A glutamate on a helix of bacterial S-adenosylmethionine decarboxylase proenzyme, our target, sits in the middle of the site, with a tyrosine and another glutamate close by. Against it lies a helical minibinder of 72 residues.

The target: MSIGIHVLGELYGIDRQTLSYVENIEPRIWKVVQECHLNVLTSAFHQFQPVGVTGFFLLAESHLSLHTWPEKSCLALDVFSCGSAEQAVRAFDAIVRELAPTEVDRRILDRGRLWTSRAVSSSAPYRVVGEACGRS

The starting binder: NLILKKLKRGLKKAKRAYAALGIEHEELETLIGRMGSVVKNYATASAGMRRYFTMKFKKIYRRFMRIVRRLQ

A model of the two together, with the target as the first chain:
């Protein structure tokens, strides 16, 4: 039995200013989390100097985390849910819509695959890069 | 909007204080960038988000001025 689903990705081509400061990212992620009806237990964001942000939301049955590289116009996004696979995918894709990247490299992983006999993703127990946009 | 005007005035005051130090200081530059973002976002924010931005500005401004006082 799967213990959850993990939606991982890199969002490219996001405006550098959006990625630079907590006050540009945190409110936009909060908006998405609320629109997706996710139950937030706590959250924290950290400001790097001179620019760059990392943060997370601890959710009732999941978590969401991100890290920005403004100098590369890139954001790494991580959404895990042990409740609903649809919830994790919805939240990831809603963040994509909110931040409007030009390219997305998204991967979906079942957590606990070796515990379950019916994995639906890659059969290898090591990471394989997905076939999303893949541009560079 | 009286609050937006106060935020803009605070940002201008912070920029003047930084310039008067005559130095390059990475943390002060970051804090100015954050205050600038707050001012920009406040203007179009919902009522609930306006409180968020006001609280953030106050916290950032206090930190900023504390550093400035140490460097003077």
């Amino acid at each position: 039995m799967s213990i959850g689903i993990h939606v991982l990705g890199e969002l490219y081509g996001i405006d550098r200013q959006t990625l630079s400061y907590v006050e540009n990212i945190e409110p936009r992620i909060w908006k998405v989390v609320q629109e997706c009806h996710l139950n937030v237990l706590t959250s924290a964001f950290h400001q790097f100097q001179p620019v760059g942000v990392t943060g997370f939301f601890l959710l009732a049955e999941s978590h969401l985390s991100l890290h920005t590289w403004p100098e590369k116009s890139c954001l790494a996004l991580d959404v895990f849910s042990c409740g609903s696979a649809e919830q994790a995918v919805r939240a990831f894709d809603a963040i994509v819509r909110e931040l409007a990247p030009t390219e997305v490299d998204r991967r979906i992983l079942d957590r606990g695959r070796l515990w379950t006999s019916r994995a639906v993703s890659s059969s290898a127990p090591y990471r394989v890069v997905g076939e999303a946009c893949g541009r560079s | 909007n009286l609050i937006l005007k106060k935020l803009k005035r605070g940002l201008k005051k912070a920029k003047r204080a930084y310039a008067a130090l005559g130095i390059e200081h990475e943390e002060l530059e970051t804090l100015i960038g954050r205050m600038g973002s707050v001012v920009k976002n406040y203007a179009t924010a919902s009522a609930g988000m306006r409180r968020y931005f006001t609280m953030k500005f106050k916290k950032i401004y206090r930190r900023f001025m504390r550093i400035v006082r140490r460097l003077q």

All structures and binding effects here are computed, and it would take experiments to confirm them.

That central glutamate is the target's Glu23, and it forms salt bridges with Arg34 on the binder's second helix and Lys56 on its third. The second helix also runs past the target's loop residues Gln49 and Pro50, while the third covers the target's Glu26 and Pro27. Every edit is made in the binder, on the current lead.

Does Lys56Arg/Ile60Leu leave binding intact? Binder Lys56 pairs with target Glu23 and Glu26, and Ile60 grazes that same Glu23. Yes, and predicted binding improves, making this mutant the current lead. Arg56 keeps the bridge to target Glu23 and rests against its neighbour Val22, while Leu60 remains marginal. The broader guanidinium group may fit better, though the edits are not tested separately.

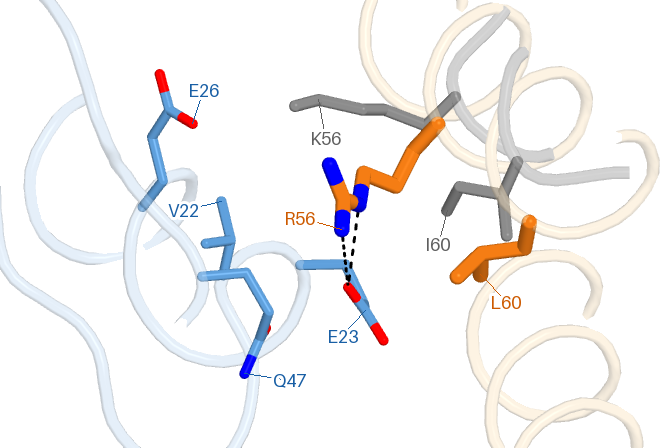
Lys56Arg/Ile60Leu, with old side chains in gray, new ones in orange, and target Val22, Glu23, Glu26 and Gln47 in blue. Each close-up shows one of several predicted models, with close polar atoms joined by dashes; some don't hold up in repeat predictions, and the text doesn't count them.

Is binding impaired by Thr30Leu/Arg34Thr/Met49Trp? Binder Thr30 and Arg34 touch target Tyr21, Arg34 also bonds to target Glu23 and Gln47, and Met49 covers target Pro27. Yes, severely, in the prediction. No reliable placement emerges. Losing the arginine's salt bridge is a plausible cause, as is the added bulk elsewhere.

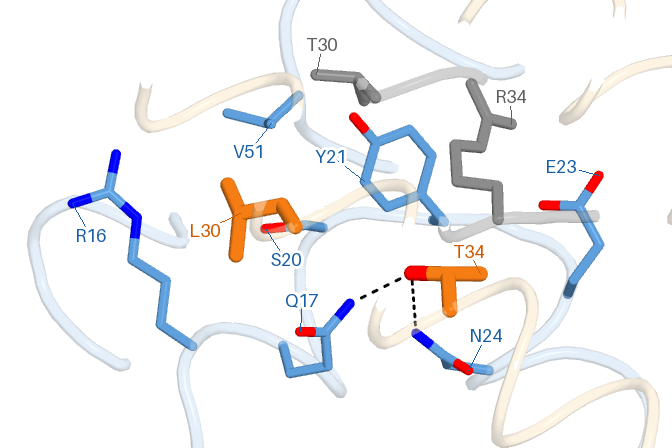
Arg34Thr and Thr30Leu near target Tyr21, Glu23 and Asn24.

Does Phe53Tyr/Arg56His/Leu60Arg weaken binding? Binder Phe53 lies on target Pro27, while Arg56 pairs with target Glu23 and Leu60 brushes it. Yes, modelled binding falls sharply, and the binder's position becomes uncertain. Histidine, short and mostly neutral, probably cannot replace the arginine, although the other edits may contribute.

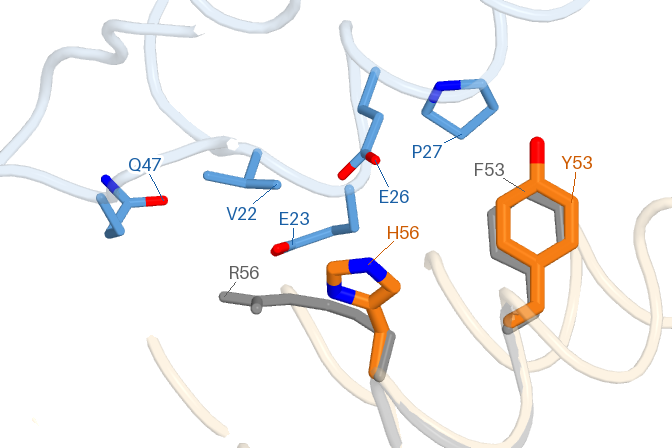
Arg56His and Phe53Tyr, overlaid on the earlier pose, by target Glu23, Glu26 and Pro27.

Does Met49Gln/Tyr52His/Arg56Gln raise, lower or preserve binding? Binder Met49 and Tyr52 share target Pro27, Tyr52 hydrogen-bonds to target Glu26, and both Tyr52 and Arg56 meet target Glu23. It lowers predicted binding greatly, leaving no dependable structure. The mutant likely gives up both nonpolar cover for the proline and a charge suited to this acidic helix.

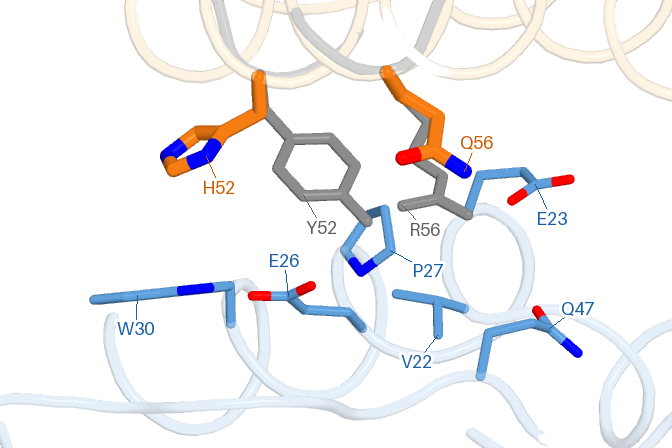
Tyr52His and Arg56Gln, overlaid on the earlier pose, by target Glu23, Glu26 and Pro27.

Does Tyr52Leu/Phe53Leu/Arg56Lys leave binding intact? Both binder rings lie against target Pro27, the tyrosine bonds to target Glu26, and the arginine pairs with target Glu23. No, computed binding is badly impaired, with no clear docking arrangement. Since lysine forms salt bridges here in the starting design, suspicion falls mainly on the lost rings.

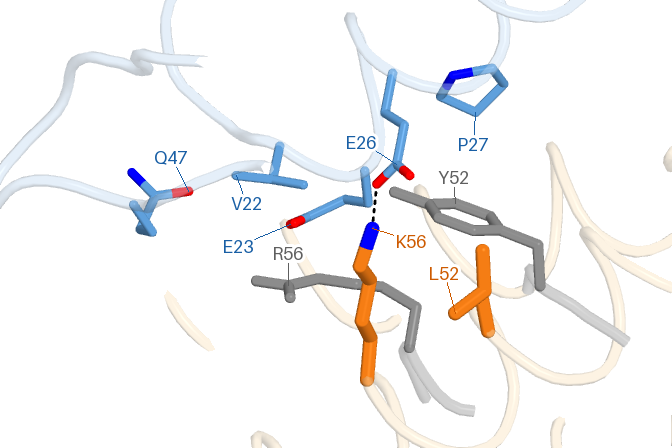
Tyr52Leu and Arg56Lys with target Glu23, Glu26 and Pro27.

Is binding impaired by Glu26Leu/Gly33Asn/Arg63Lys? The binder's own Glu26 and Gly33 have no lasting partner, and Arg63 only skims target Gln49. Not at all; predicted binding is enhanced, and this becomes the current lead. Leu26 settles on target Gln49 and Pro50, Asn33 meets target Tyr21, and Lys63 stays free. Putting idle positions to use probably helps, though we cannot apportion the gain.

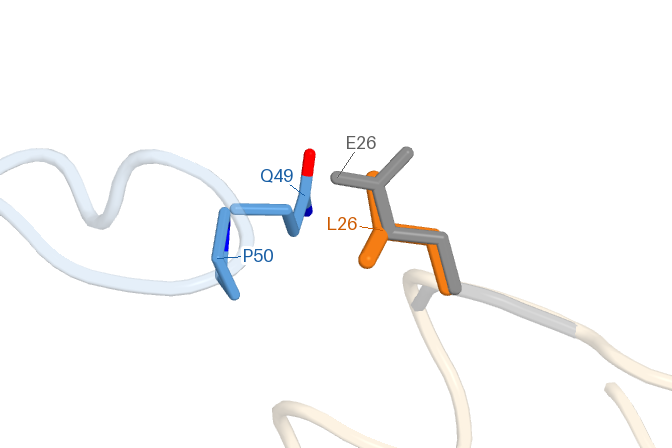
Glu26Leu beside target Gln49 and Pro50, with the old binder overlaid on the new pose.

Does Leu26Asn/Glu27Phe/Arg56Gln weaken binding? Binder Leu26 and Glu27 lean on the target loop at Gln49, and Arg56 bridges to target Glu23. Yes, by a wide computed margin. Asn26 makes a backbone hydrogen bond with target Gln49, Phe27 lies against that residue, and Gln56 hydrogen-bonds to target Glu23. These neutral bonds seem a poor exchange for a salt bridge and leucine's packing.

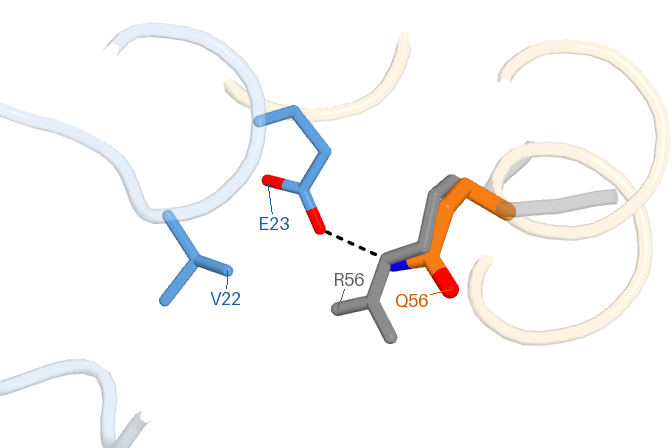
Arg56Gln with target Val22 and Glu23.

Does Leu26Thr/Val38Ala raise, lower or preserve binding? Binder Leu26 covers target Gln49 and Pro50, and Val38 touches target Glu23. It lowers expected binding steeply. Thr26 retains only target Pro50, and Ala38 falls out of contact. Binder Thr30 and Asn33 gain hydrogen bonds, but these apparently cannot repay the lost nonpolar surface.

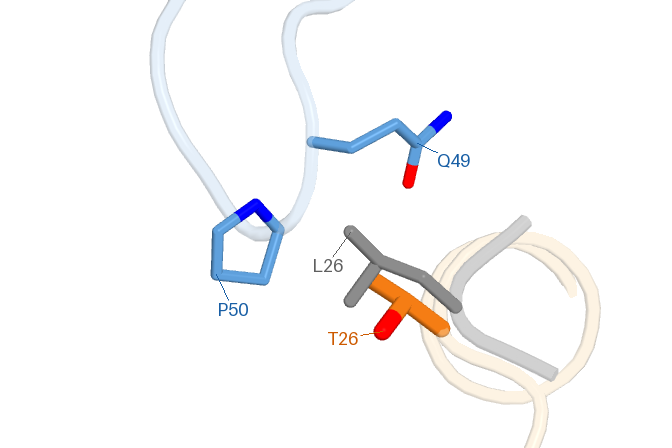
Leu26Thr with target Gln49 and Pro50.

Does Arg34Glu/Tyr52Phe leave binding intact? Binder Arg34 lies against target Tyr21 and Gln47 while pairing with target Glu23, and Tyr52 bonds to target Glu26. No, predicted binding suffers heavily, and no trustworthy complex results. The reversed charge probably repels target Glu23, and the missing hydroxyl may add to the cost.

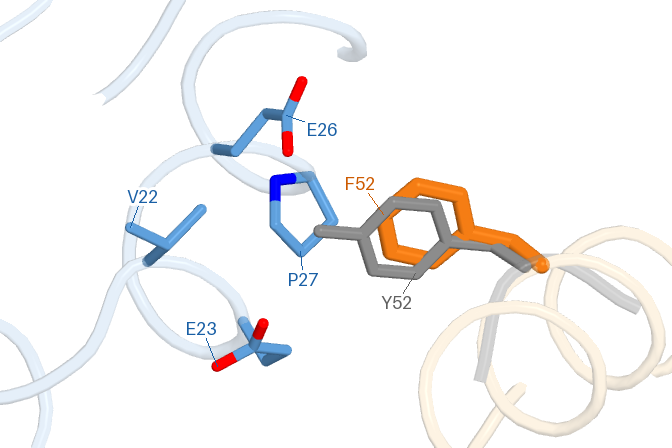
Tyr52Phe, overlaid on the earlier pose, by target Glu23, Glu26 and Pro27.

Is binding impaired by Tyr52Phe/Leu60Gln? Binder Tyr52 offers its hydroxyl to target Glu26, and Leu60 now rests on target Glu23. Yes, the modelled loss is large even with Arg34 in place. Phe52 still covers target Glu26 and Pro27 but cannot make the hydrogen bond, while Gln60 gains one to target Glu23. This suggests that the hydroxyl matters, although a polar residue at position 60 may also hurt.

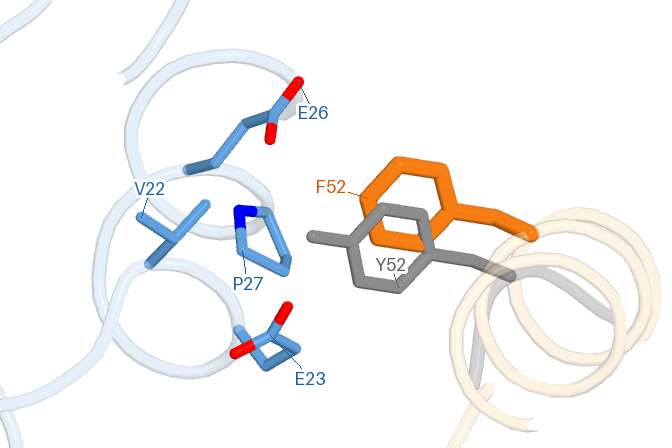
Tyr52Phe with target Val22, Glu23, Glu26 and Pro27.

Does Leu26Phe/Val38Tyr/Tyr52Trp weaken binding? Binder Leu26 meets the target loop, Val38 meets target Glu23, and Tyr52 meets target Glu26 and Pro27. Yes, it is predicted to weaken it greatly, and the binder finds no convincing position. Every side chain grows, so crowding is a reasonable guess, and the tyrosine hydroxyl is gone again.

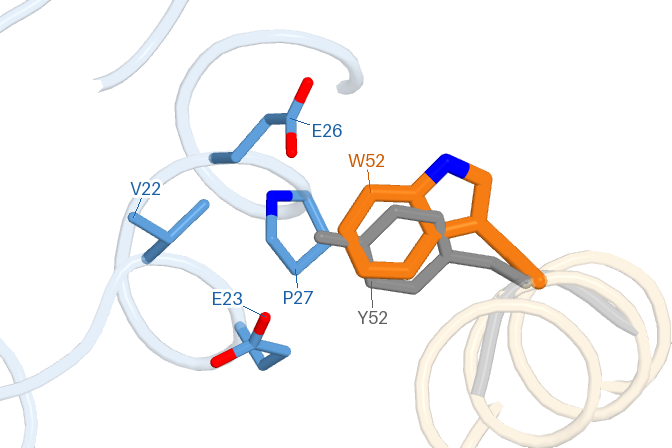
Tyr52Trp, overlaid on the earlier pose, by target Glu23, Glu26 and Pro27.

Does Phe53His/Leu60Ile raise, lower or preserve binding? Binder Phe53 sits on target Pro27 and Leu60 on target Glu23. It lowers computed binding, though less drastically. Ile60 keeps its contact, but His53 only grazes target Glu23 and Pro27. A smaller, more polar ring is probably a poorer partner for proline.

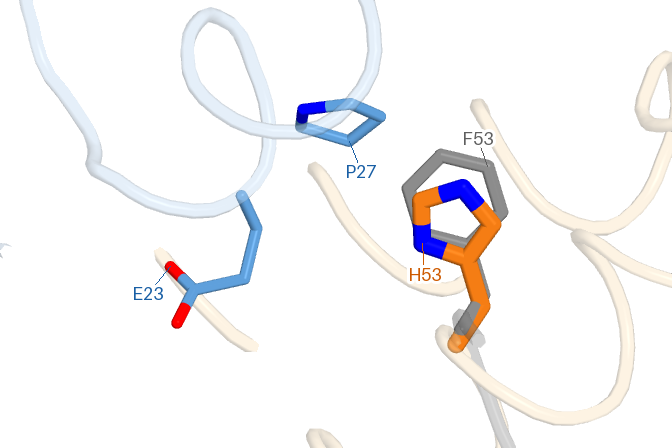
Phe53His with target Glu23 and Pro27.

Does Glu27Phe/Arg56Ala/Leu60Ile leave binding intact? Binder Glu27 touches target Gln49, while Arg56 and Leu60 flank target Glu23. No, predicted binding drops a long way. Phe27 and Ile60 keep those contacts, but Ala56 hardly reaches the glutamate, and binder Leu26 leaves the target loop. The lost salt bridge is a likely contributor.

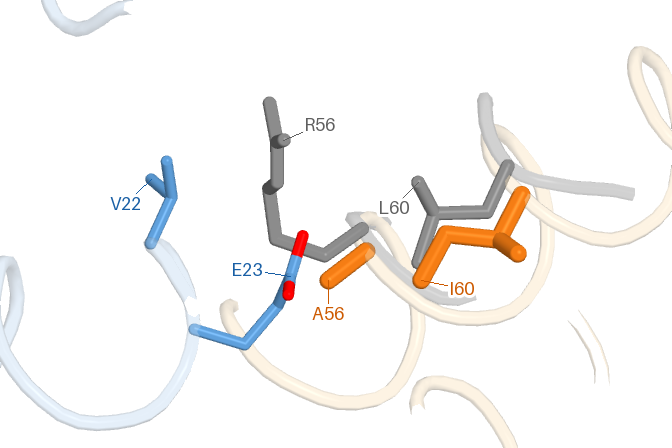
Arg56Ala and Leu60Ile with target Val22 and Glu23.

Is binding impaired by Thr30Phe/Asn33Leu/Leu60Lys? Binder Thr30 fits against target Gln47 and Gln49, Asn33 against target Tyr21, and Leu60 against target Glu23. Yes, it is expected to be far weaker, and the complex is too uncertain to read. Perhaps a phenyl ring cannot fit where the small threonine sits.

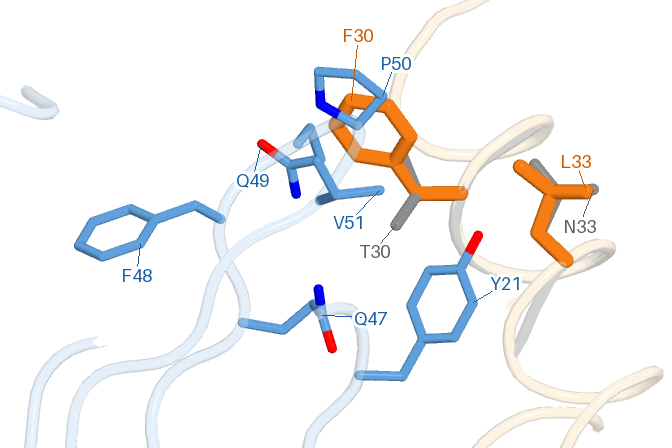
Thr30Phe and Asn33Leu, overlaid on the earlier pose, by target Tyr21, Gln47, Gln49 and Pro50.

Does Asn33Asp/Leu60Ala weaken binding? Binder Asn33 touches target Tyr21, and Leu60 touches target Glu23. Yes, in the prediction it does. Asp33 hydrogen-bonds to target Gln17 and Tyr21, but Ala60 loses contact, and binder Leu26 and Thr30 release target Gln49. Lost packing may again outweigh new hydrogen bonds, which must compete with water.

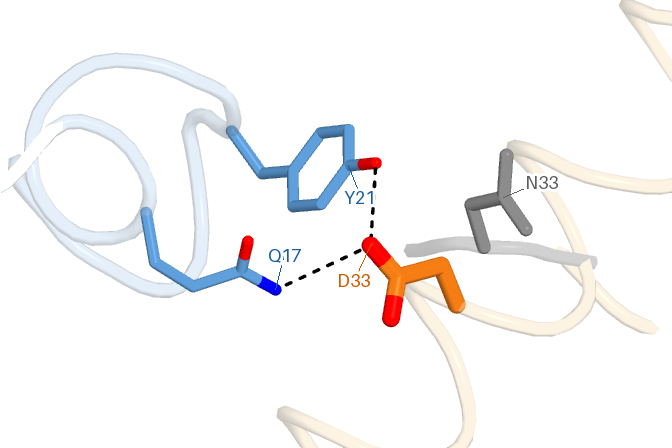
Asn33Asp with target Gln17 and Tyr21.

Does Leu26Tyr/Arg34Lys raise, lower or preserve binding? Binder Leu26 lies on the target loop, and Arg34 spans target Tyr21, Gln47 and Glu23. It lowers modelled binding sharply, with no settled placement. Lysine keeps the charge, so either arginine's flat shape and reach matter, or the ring is too bulky at position 26, or both.

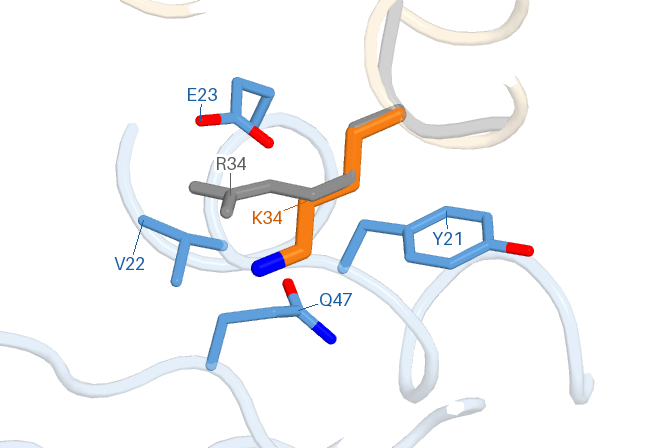
Arg34Lys, overlaid on the earlier pose, by target Tyr21, Glu23 and Gln47.

Does Leu26Ile/Met49Leu/Phe64Ala leave binding intact? Binder Leu26 touches target Gln49 and Pro50, Met49 touches target Pro27, and Phe64 has no regular contact with the target. Yes, and it improves predicted binding, giving us a new current lead. Ile26 holds target Gln49 and Leu49 holds target Pro27. Binder Tyr52 gains target Glu23, while Phe53 slips off the proline. These small shifts do not clearly explain the gain.

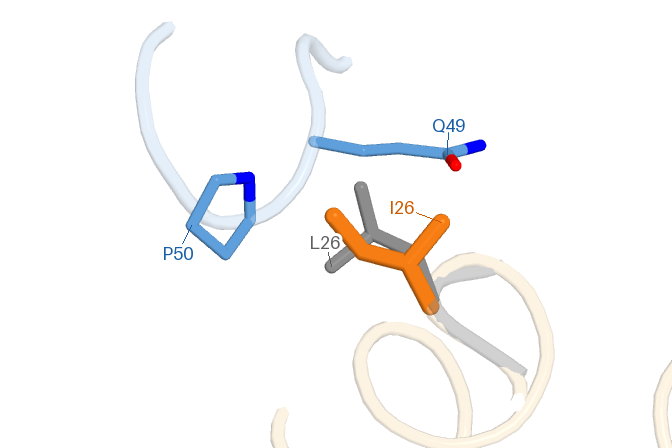
Leu26Ile with target Gln49 and Pro50.

Is binding impaired by Leu49Tyr/Leu60Ala? Binder Leu49 rests on target Pro27, and Leu60 just brushes target Glu23. Yes, computed binding is much poorer. Tyr49 reaches target Trp30 as well as Pro27, but Ala60 makes no lasting contact, and binder Thr30, Ser37 and Tyr52 each lose some packing. The larger ring may shift the binder, or the missing leucine may remove support.

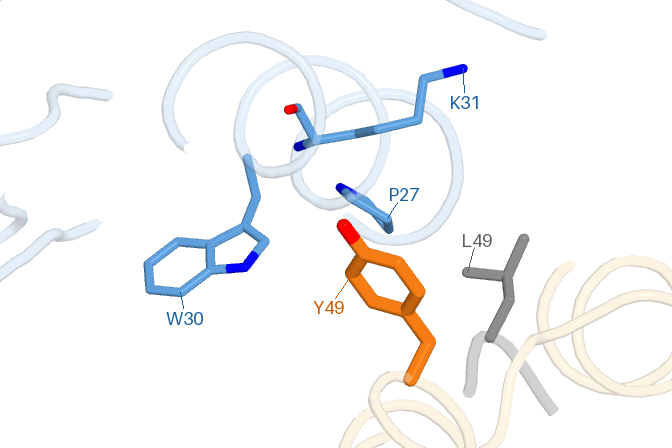
Leu49Tyr with target Pro27, Trp30 and Lys31.

Does Ala19Lys/Ile26Glu weaken binding? Ala19, on the binder's first helix, has no stable target partner, and Ile26 lies against target Gln49. Yes, the predicted loss is large. Neither new residue engages the target steadily, and binder Thr30 loses target Gln49 and Pro50. Glutamate probably prefers water to this loop, though an effect of the lysine cannot be excluded.

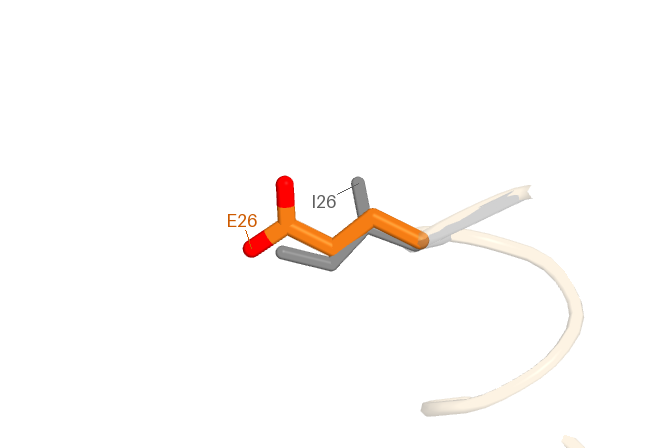
Ile26Glu, with the old binder overlaid on the new pose.

The best design is therefore the lead reached through Leu26Ile/Met49Leu/Phe64Ala. Relative to the start it carries Glu26Ile/Gly33Asn/Met49Leu/Lys56Arg/Ile60Leu/Arg63Lys/Phe64Ala, and it is predicted to bind far better, with a confidently modelled interface.

Its sequence: NLILKKLKRGLKKAKRAYAALGIEHIELETLINRMGSVVKNYATASAGLRRYFTMRFKKLYRKAMRIVRRLQ

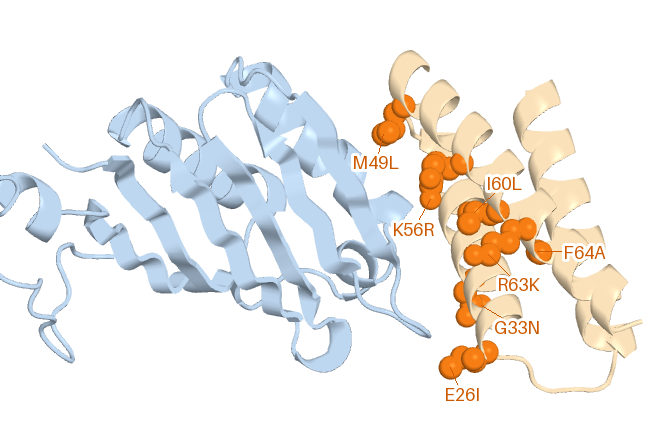
The final complex, with the target in pale blue, the binder in pale orange and side chains that differ from the start as orange spheres.

What, then, does this target want? The predictions favor positive charge around target Glu23, supplied by binder Arg34 and Arg56, with Val38 alongside and leucine nearby at position 60. Over target Glu26 and Pro27 they favor binder Tyr52, which offers both a ring and a hydroxyl, together with an aliphatic residue such as leucine at 49 and a retained phenylalanine at 53. At the target's Gln49 and Pro50 they favor isoleucine or leucine at binder position 26 and the small Thr30. Binder Ser37 and Asn41 hydrogen-bond to target Asn24, though no mutant tests them.

Because the edits come in groups, each preference is an inference. Taken together, the predictions argue against removing or reversing the charges at binder positions 34 and 56, replacing Tyr52, making position 26 polar, or putting large rings at 26, 30, 38 or 49. They also caution against giving up nonpolar packing for an extra hydrogen bond.